# A minibinder on the helical face of an HxlR-family regulator

The surface this binder covers, on an HxlR-family transcriptional regulator from Cytophagales, is mostly helical. Nonpolar side chains fill its middle, and charged residues and short loops line its edges. The 63-residue binder meets it with two helices.

Target: MTRNVCLRNPQPIHDTLELVGGKWKMVILATLLERGDLRFGELQRAVGDITPRILSHELKQLEENKMITRRVYDTSPITVEYGITAYGRTLETVIVALFEWGVTHRQTIMHENAAETPEAGVKASSPFD

Starting design: SRELREARRRLRQGRILKRAALKAIDRLYPGDPEARRRKRRAAREQGGEYERYMQREIRRLES

Backbone model:
Amino acid sequence: MTRNVCLRNPQPIHDTLELVGGKWKMVILATLLERGDLRFGELQRAVGDITPRILSHELKQLEENKMITRRVYDTSPITVEYGITAYGRTLETVIVALFEWGVTHRQTIMHENAAETPEAGVKASSPFD
Amino acid sequence: SRELREARRRLRQGRILKRAALKAIDRLYPGDPEARRRKRRAAREQGGEYERYMQREIRRLES
């Protein structure tokens, strides 16, 4: 009898949500997708409002998940740059899908809020106005 | 204030994600210009509405 493989494995959606669902990982990846390889300070400034400690932690996790590479160049002074990997770039479809769904969701919520606003002239009583 | 910093962060991050999405759309649909135009238009128009909402929130929090 064939066993259900899904019941034996952790749910991959939880892994995905941990990778992309925080305040910073998707924005860091999006920044690297947009701008290419960046040094730590450049990335920190582009992302904005992130402490060096948090950025360093997020970059370590992204590197451990194979989403970015850390490259050291023999320059004077030594240059360290971060870049998205070919594997990390595959998140582009996820970014577009999330953006498109979020846009549609926002339209829906804004349309429902507008529909609850009384028209000019007559206002019906509502405990939810 | 913490609320003001969070609102500014959300605005900045939204702009970053919109720009990345626009660039990704160009890369993902090279042979389908109608899909590119449609998806880019939606991203620009609806992203702008989010930006205006967040800008209003920032002004409210600053006053």

Every structure and every effect on binding here is a computed estimate, and none is a measurement. Each step makes one or more replacements in the best design so far and is judged against it.

## Along the binder's first helix

Step 1 combines R9H, Q13L and R27Q. Binder Arg9 lies against target Lys23 and Trp24, binder Gln13 against target Val27, and binder Arg27 against target Arg89, with a salt bridge to target Glu92. As far as predicted binding goes, the combination is strongly detrimental. The new histidine hydrogen-bonds to the backbone of target Lys23 and the leucine still meets Val27, but the glutamine only grazes Glu92. Binder Ile16 also loses Val27. The broken salt bridge is one plausible cost.

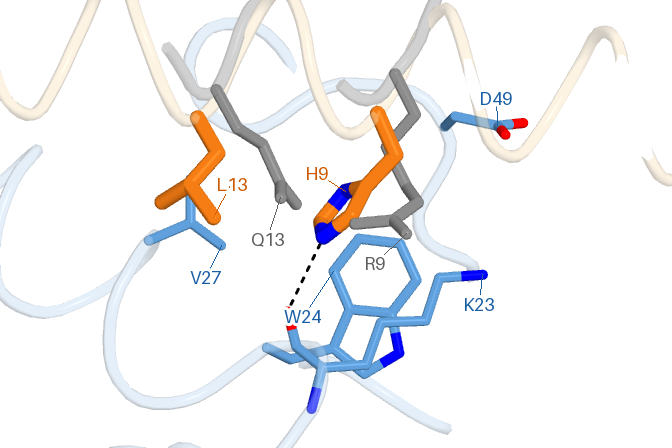
R9H and Q13L near target Lys23, Trp24 and Val27, with old side chains gray, new ones orange and target residues blue. Throughout, dashed lines are the polar contacts of just the one model drawn; the discussion ignores those that don't recur across predictions.

Step 2 makes Q13V, A21W and Y53W. Binder Gln13 touches target Val27, binder Ala21 rests on target Phe99, and binder Tyr53 has no steady partner. In silico, affinity falls far below the best design so far. No reliable pose emerges. Tryptophan may be too large for the alanine's space, though the other replacements could contribute.

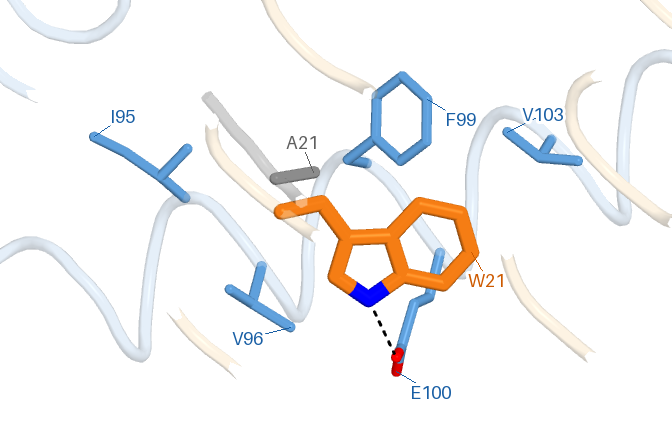
A21W beside target Ile95, Val96 and Phe99.

Step 3 is A24R alone, at a binder alanine that sits against target Glu92. Versus the best design so far, this variant is probably a much weaker binder. It cannot be placed on the target with confidence. Arginine beside glutamate looks attractive by charge, but there seems to be too little room for a long side chain.

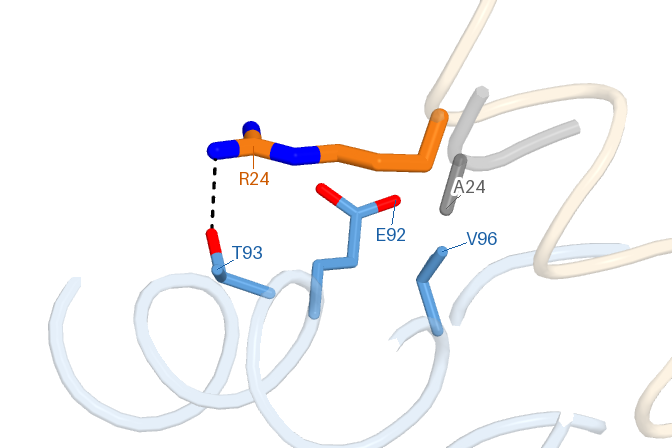
A24R beside target Glu92, Thr93 and Val96.

Step 4 tries R27L by itself. Binder Arg27 pairs with target Glu92 while lying close to the like-charged target Arg89. The binder bearing R27L is predicted to underperform the best design so far. Leucine hardly reaches either residue, which suggests that the arginine's salt bridge and packing outweigh any repulsion.

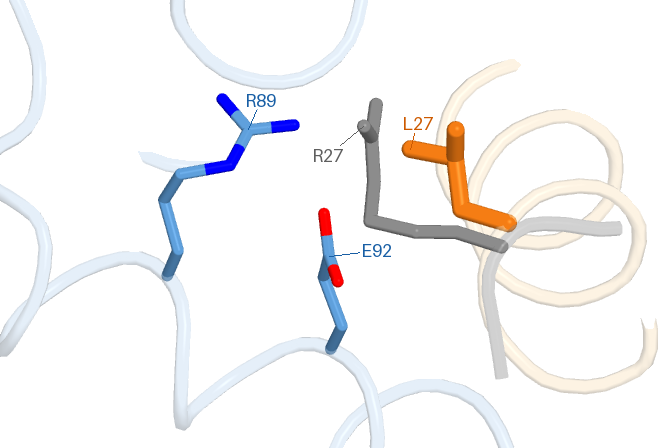
R27L with target Arg89 and Glu92.

Step 5 brings R27Y, L28F and Y53F. Binder Arg27 bridges to target Glu92, binder Leu28 covers target Glu92 and Thr93, and binder Tyr53 has no lasting contact. The mutant's computed binding is greatly diminished, and its pose is uncertain. Tyrosine cannot form the salt bridge, and adjacent aromatic rings may crowd this edge.

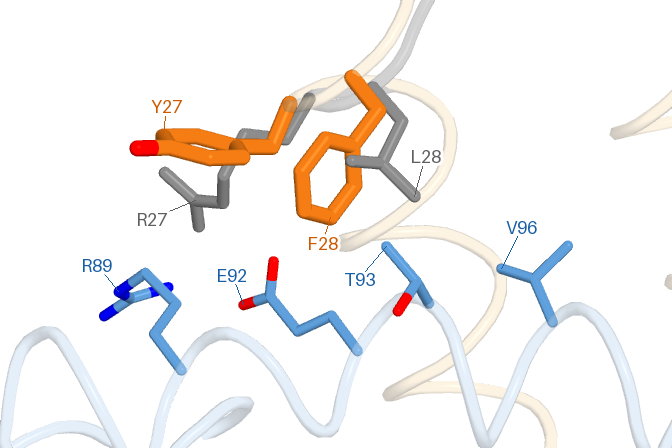
R27Y and L28F near target Arg89, Glu92 and Thr93.

## The second helix and the flanks of the interface

Step 6 isolates Y53F, removing the hydroxyl from a binder side chain with no steady hold on the target. For predicted binding, the replacement is neutral. Phenylalanine finds no partner either, although binder Leu17 now touches target Phe99. The hydroxyl appears dispensable, so the loss in step 5 more likely comes from the other replacements. The starting design stays in place.

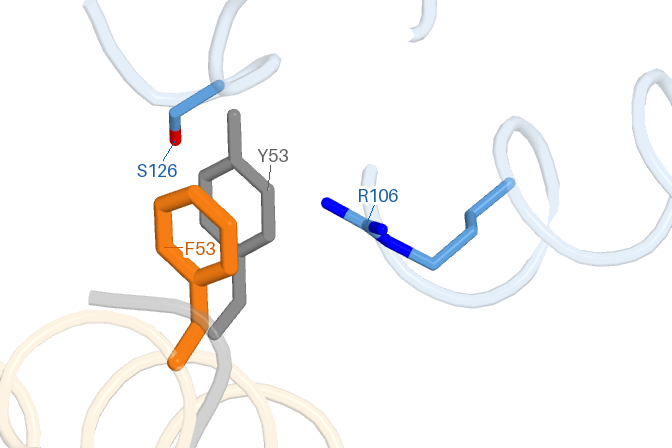
Y53F near target Arg106 and Ser126.

Step 7 combines A43N, E49R and Y53F. Of the original binder residues, only Ala43 makes a steady contact, with target Phe99. In silico, affinity declines relative to the best design so far. Asparagine still meets Phe99 and the other two remain unengaged, so the contacts do not explain the decline. A polar amide may suit the ring poorly, or the new arginine may be unwelcome near target Arg106.

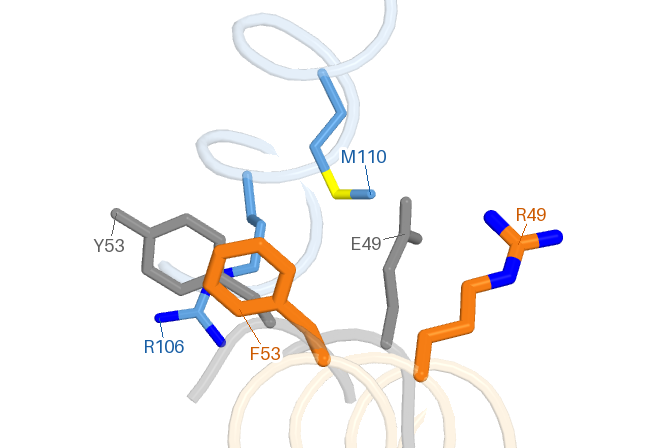
E49R and Y53F near target Arg106 and Met110.

Step 8 makes A24Y, L28E and G47A. Binder Ala24 and Leu28 both touch target Glu92, the leucine also meets target Thr93, and binder Gly47 brushes target Phe99. This variant is probably a far weaker binder than the best design so far. No dependable pose is found. Bulk at binder position 24 is again suspect, as is a new negative charge facing Glu92.

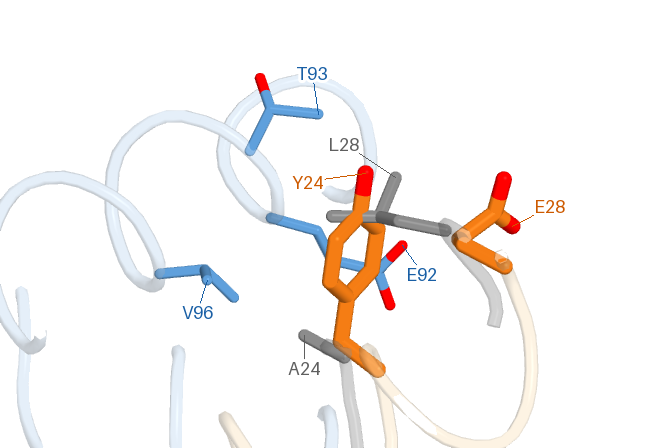
A24Y and L28E near target Glu92, Thr93 and Val96.

Step 9 tries R9Y, L28Y and Q46M. These binder positions contact target Lys23 and Trp24, Glu92 and Thr93, and Val103, respectively. The binder bearing them is predicted to underperform the best design so far by a wide margin. Its placement is unresolved, and with changes at such separate sites the cause is too.

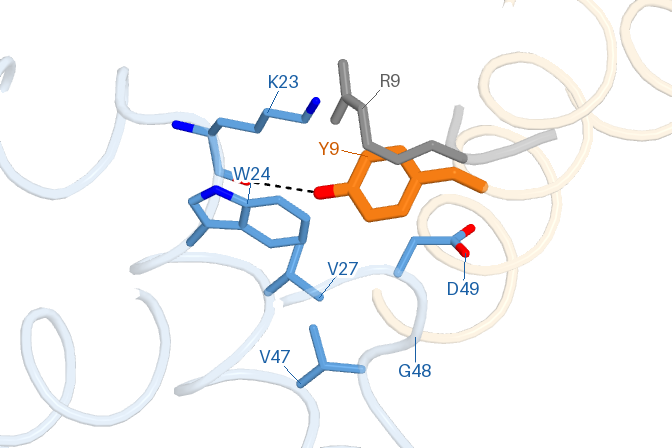
R9Y among target Lys23, Trp24, Val27 and Asp49.

Step 10 is Q46I alone, where the binder's glutamine rests on target Val103. The mutant's computed binding is enhanced. Isoleucine keeps Val103 and adds target Phe99 and Gly102, while binder Ala42 gains target Glu100. A branched hydrocarbon probably fits this nonpolar patch better than an amide does, especially where glycine leaves the target helix open. Q46I is carried forward.

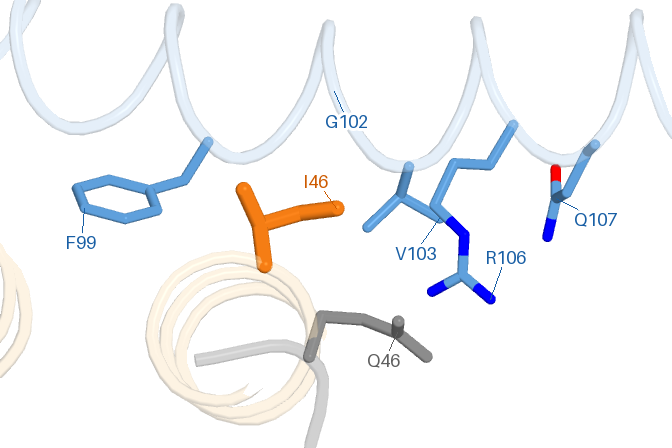
Q46I against target Phe99, Gly102 and Val103.

Step 11 makes L17Q, A43M and Y50F. In the current model, binder Leu17 touches target Phe99 and Phe128, binder Ala43 touches Phe99, and binder Tyr50 touches Phe128. As far as predicted binding goes, the set is highly detrimental. The glutamine keeps only Phe99, the phenylalanine just skims target Arg106, and the methionine extends to target Glu100. Binder Ile46 loses Phe99 and Gly102, so the packing gained in step 10 seems to be disrupted.

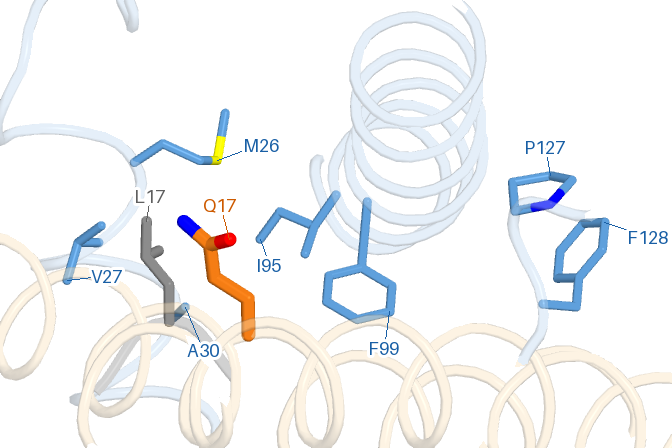
L17Q near target Val27, Phe99 and Phe128.

## The target's loops and acidic rim

Step 12 combines R9K, K39L and A42I. Binder Arg9 lies on target Lys23 and Trp24. Binder Lys39 touches target Val96 and forms a salt bridge with target Glu100, while binder Ala42 meets Glu100 and target Val103. In silico, affinity drops steeply from the best design so far. The new lysine packs against Trp24 but no longer against target Lys23, and the isoleucine adds target Phe99. Leucine cannot pair with Glu100, and binder Arg38 takes over that role. With the salt bridge replaced, the contacts do not readily explain so large a drop.

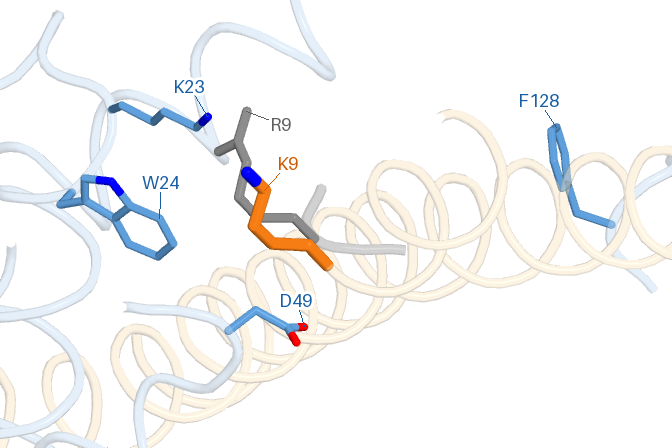
R9K near target Lys23, Trp24 and Asp49.

Step 13 brings R12F, R19K and R27N. These binder arginines form salt bridges with target Asp49, Glu34 and Glu92, respectively. Versus the best design so far, the variant is probably the weaker binder. Phenylalanine lies along target Ala46, Val47 and Gly48, lysine merely touches Glu34, and asparagine hydrogen-bonds to Glu92. Binder Lys23 also loses its hydrogen bond to the Glu34 backbone. The new contacts apparently fail to repay the lost charge pairs.

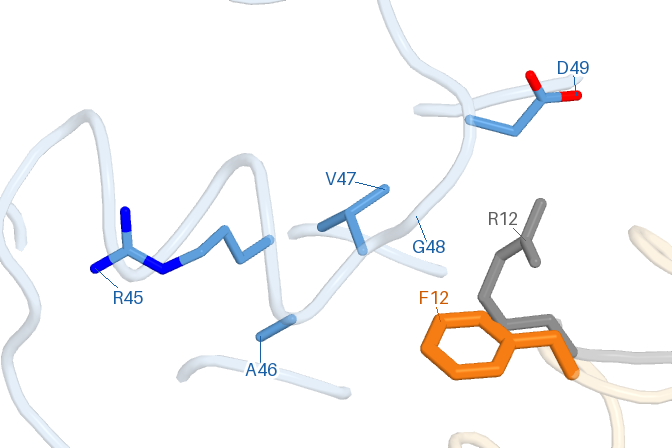
R12F beside target Ala46, Val47, Gly48 and Asp49.

Step 14 makes R12H, A43V and E45M. Binder Arg12 touches target Gly48 and pairs with Asp49, binder Ala43 sits on target Phe99, and binder Glu45 barely reaches target Val103. The binder bearing these replacements is predicted to outperform the best design so far. Histidine trades the salt bridge for hydrogen bonding to the backbone of target Ala46 and Val47. Valine stays on Phe99, and methionine settles against Val103. Backbone recognition and added nonpolar packing could both help, but their shares cannot be separated. All three replacements are carried forward.

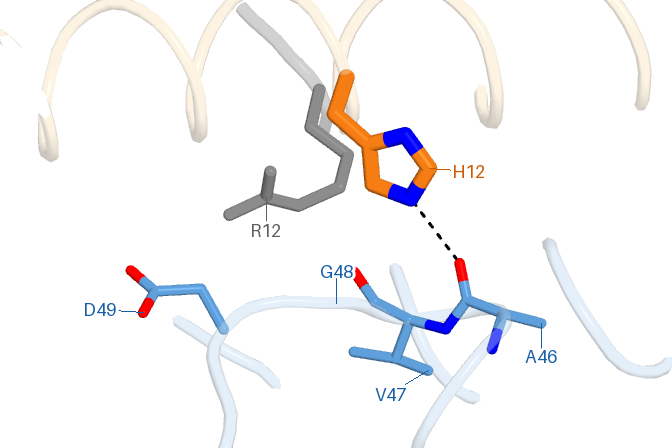
R12H beside target Ala46, Val47 and Asp49.

## The nonpolar center

Step 15 tries I16F, A24H and K39H. Binder Ile16 nestles against target Val27, Ala30 and Thr31, binder Ala24 meets target Glu92, and binder Lys39 touches target Val96 and pairs with Glu100. The mutant's computed binding is sharply diminished, with no trustworthy pose. Enlarging binder Ala24 once more accompanies this result, though a crowded ring at position 16 or the lost lysine charge may also matter.

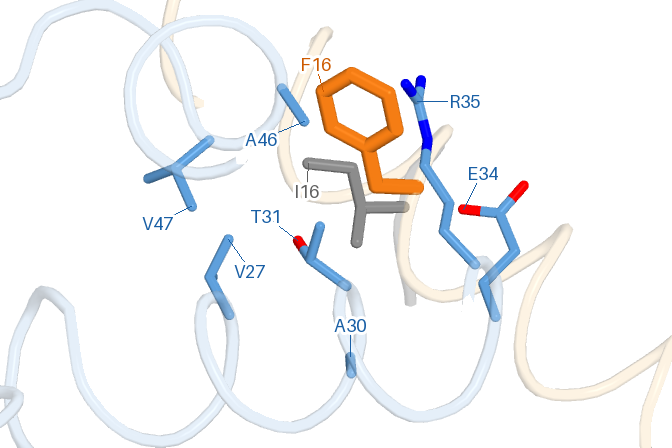
I16F, overlaid on the earlier design's pose, near target Val27, Ala30 and Thr31.

Step 16 is A21L alone, at the binder alanine facing target Phe99. For predicted binding, the replacement is detrimental. Leucine touches target Ile95 and Val96 as well as Phe99, but binder Leu17 loses Phe99, Ala42 loses target Glu100 and Ile46 loses target Gly102. The larger side chain probably acts as a wedge, gaining contacts at its neighbors' expense.

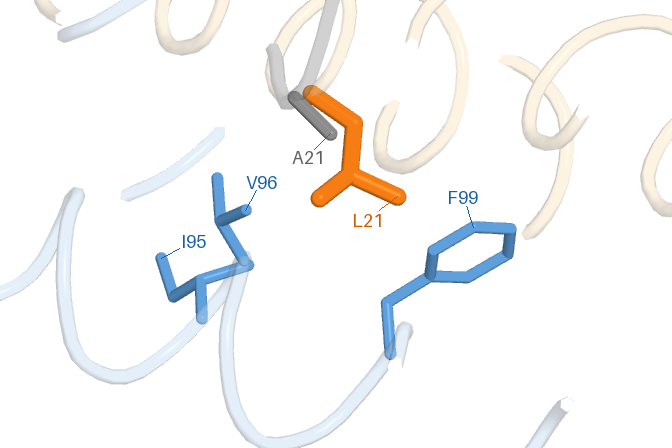
A21L against target Ile95, Val96 and Phe99.

Step 17 combines R9W, A42R and M45R. Binder Arg9 touches target Lys23, Trp24 and Asp49, binder Ala42 touches target Glu100, and binder Met45 touches target Val103. In silico, affinity ends up far below the best design so far. Tryptophan adds target Val27, but the arginine at 42 only grazes Glu100 and the one at 45 has no steady partner. Binder Leu17 again loses target Phe99, and Ile46 loses target Gly102. Looser packing around the second helix is a likely contributor.

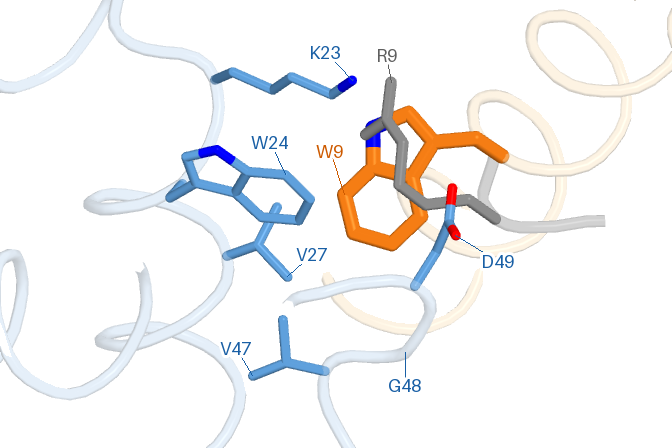
R9W among target Lys23, Trp24, Val27 and Asp49.

Step 18 makes R2K, A21G and E49D. Binder Arg2 has no steady contact, binder Ala21 rests on target Phe99, and binder Glu49 now forms a salt bridge with target Arg106. Versus the best design so far, this is probably an equally good binder. The lysine stays unengaged, glycine lightly touches target Ile95 and Val96, and aspartate keeps the bridge. Either acid seems able to serve there. The replacements are not kept.

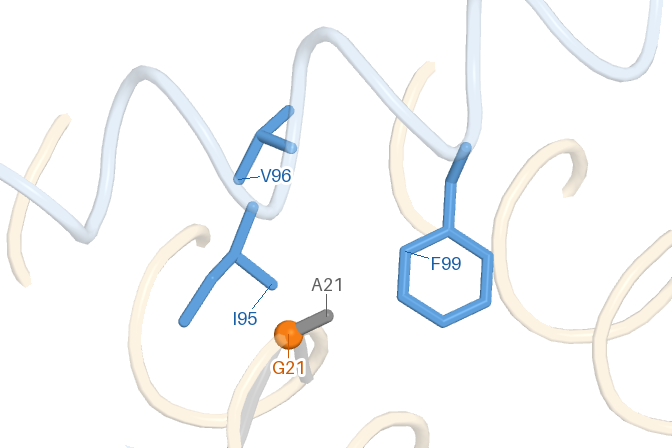
A21G near target Ile95, Val96 and Phe99.

Step 19 tests A21G alone, removing the binder methyl group that touches target Phe99. The binder bearing it is predicted to perform like the best design so far, which is retained. Glycine again only skims target Ile95 and Val96. Taken with the leucine and tryptophan variants, this suggests that smallness matters more here than the methyl contact.

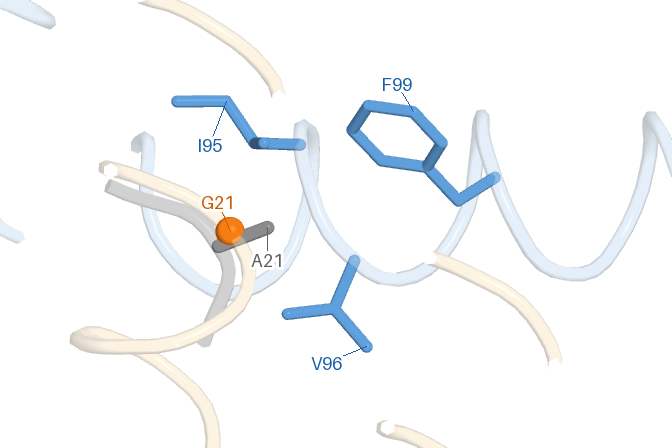
A21G with target Ile95, Val96 and Phe99.

## What this surface asks of a binder

The best design overall comes from step 14 and carries R12H, A43V, E45M and Q46I. It is predicted to bind better than the starting design, with a confidently modelled interface.

Final design: SRELREARRRLHQGRILKRAALKAIDRLYPGDPEARRRKRRAVRMIGGEYERYMQREIRRLES

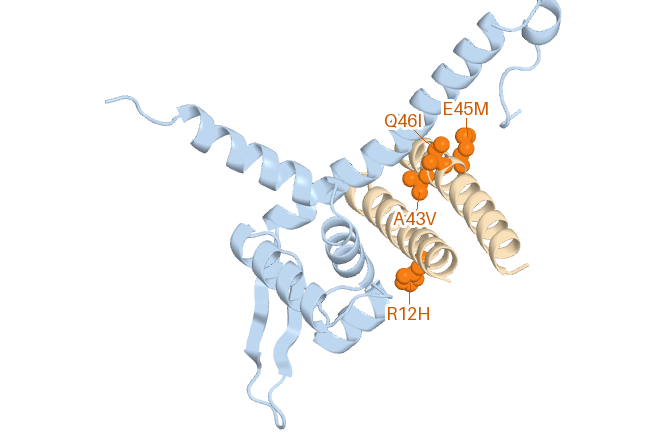
The final complex, with the target pale blue, the binder pale orange and side chains that differ from the start as orange spheres.

The predictions favor nonpolar side chains of moderate size over target Phe99, Gly102 and Val103. Binder Ile46 has the clearest support, while Val43 and Met45 are supported only as a group with His12, which hydrogen-bonds to the target backbone. On the first helix, binder Ile16 covers target Val27, Ala30 and Thr31, Leu17 meets Phe99, Ile25 meets Val96, and Leu28 meets Glu92 and Thr93.

At the rim, the models favor keeping binder Arg27 opposite target Glu92. Less direct evidence supports binder Arg19 at target Glu34, binder Lys39 at target Glu100, and an acid at binder position 49 facing target Arg106. Every variant that replaces binder Arg9 fares much worse in prediction, though always alongside other changes.

The main thing to avoid is bulk where the helices approach closely. The predictions favor alanine or glycine at binder position 21 and alanine at position 24, and a larger residue that touches more of the target can still lower the expected affinity.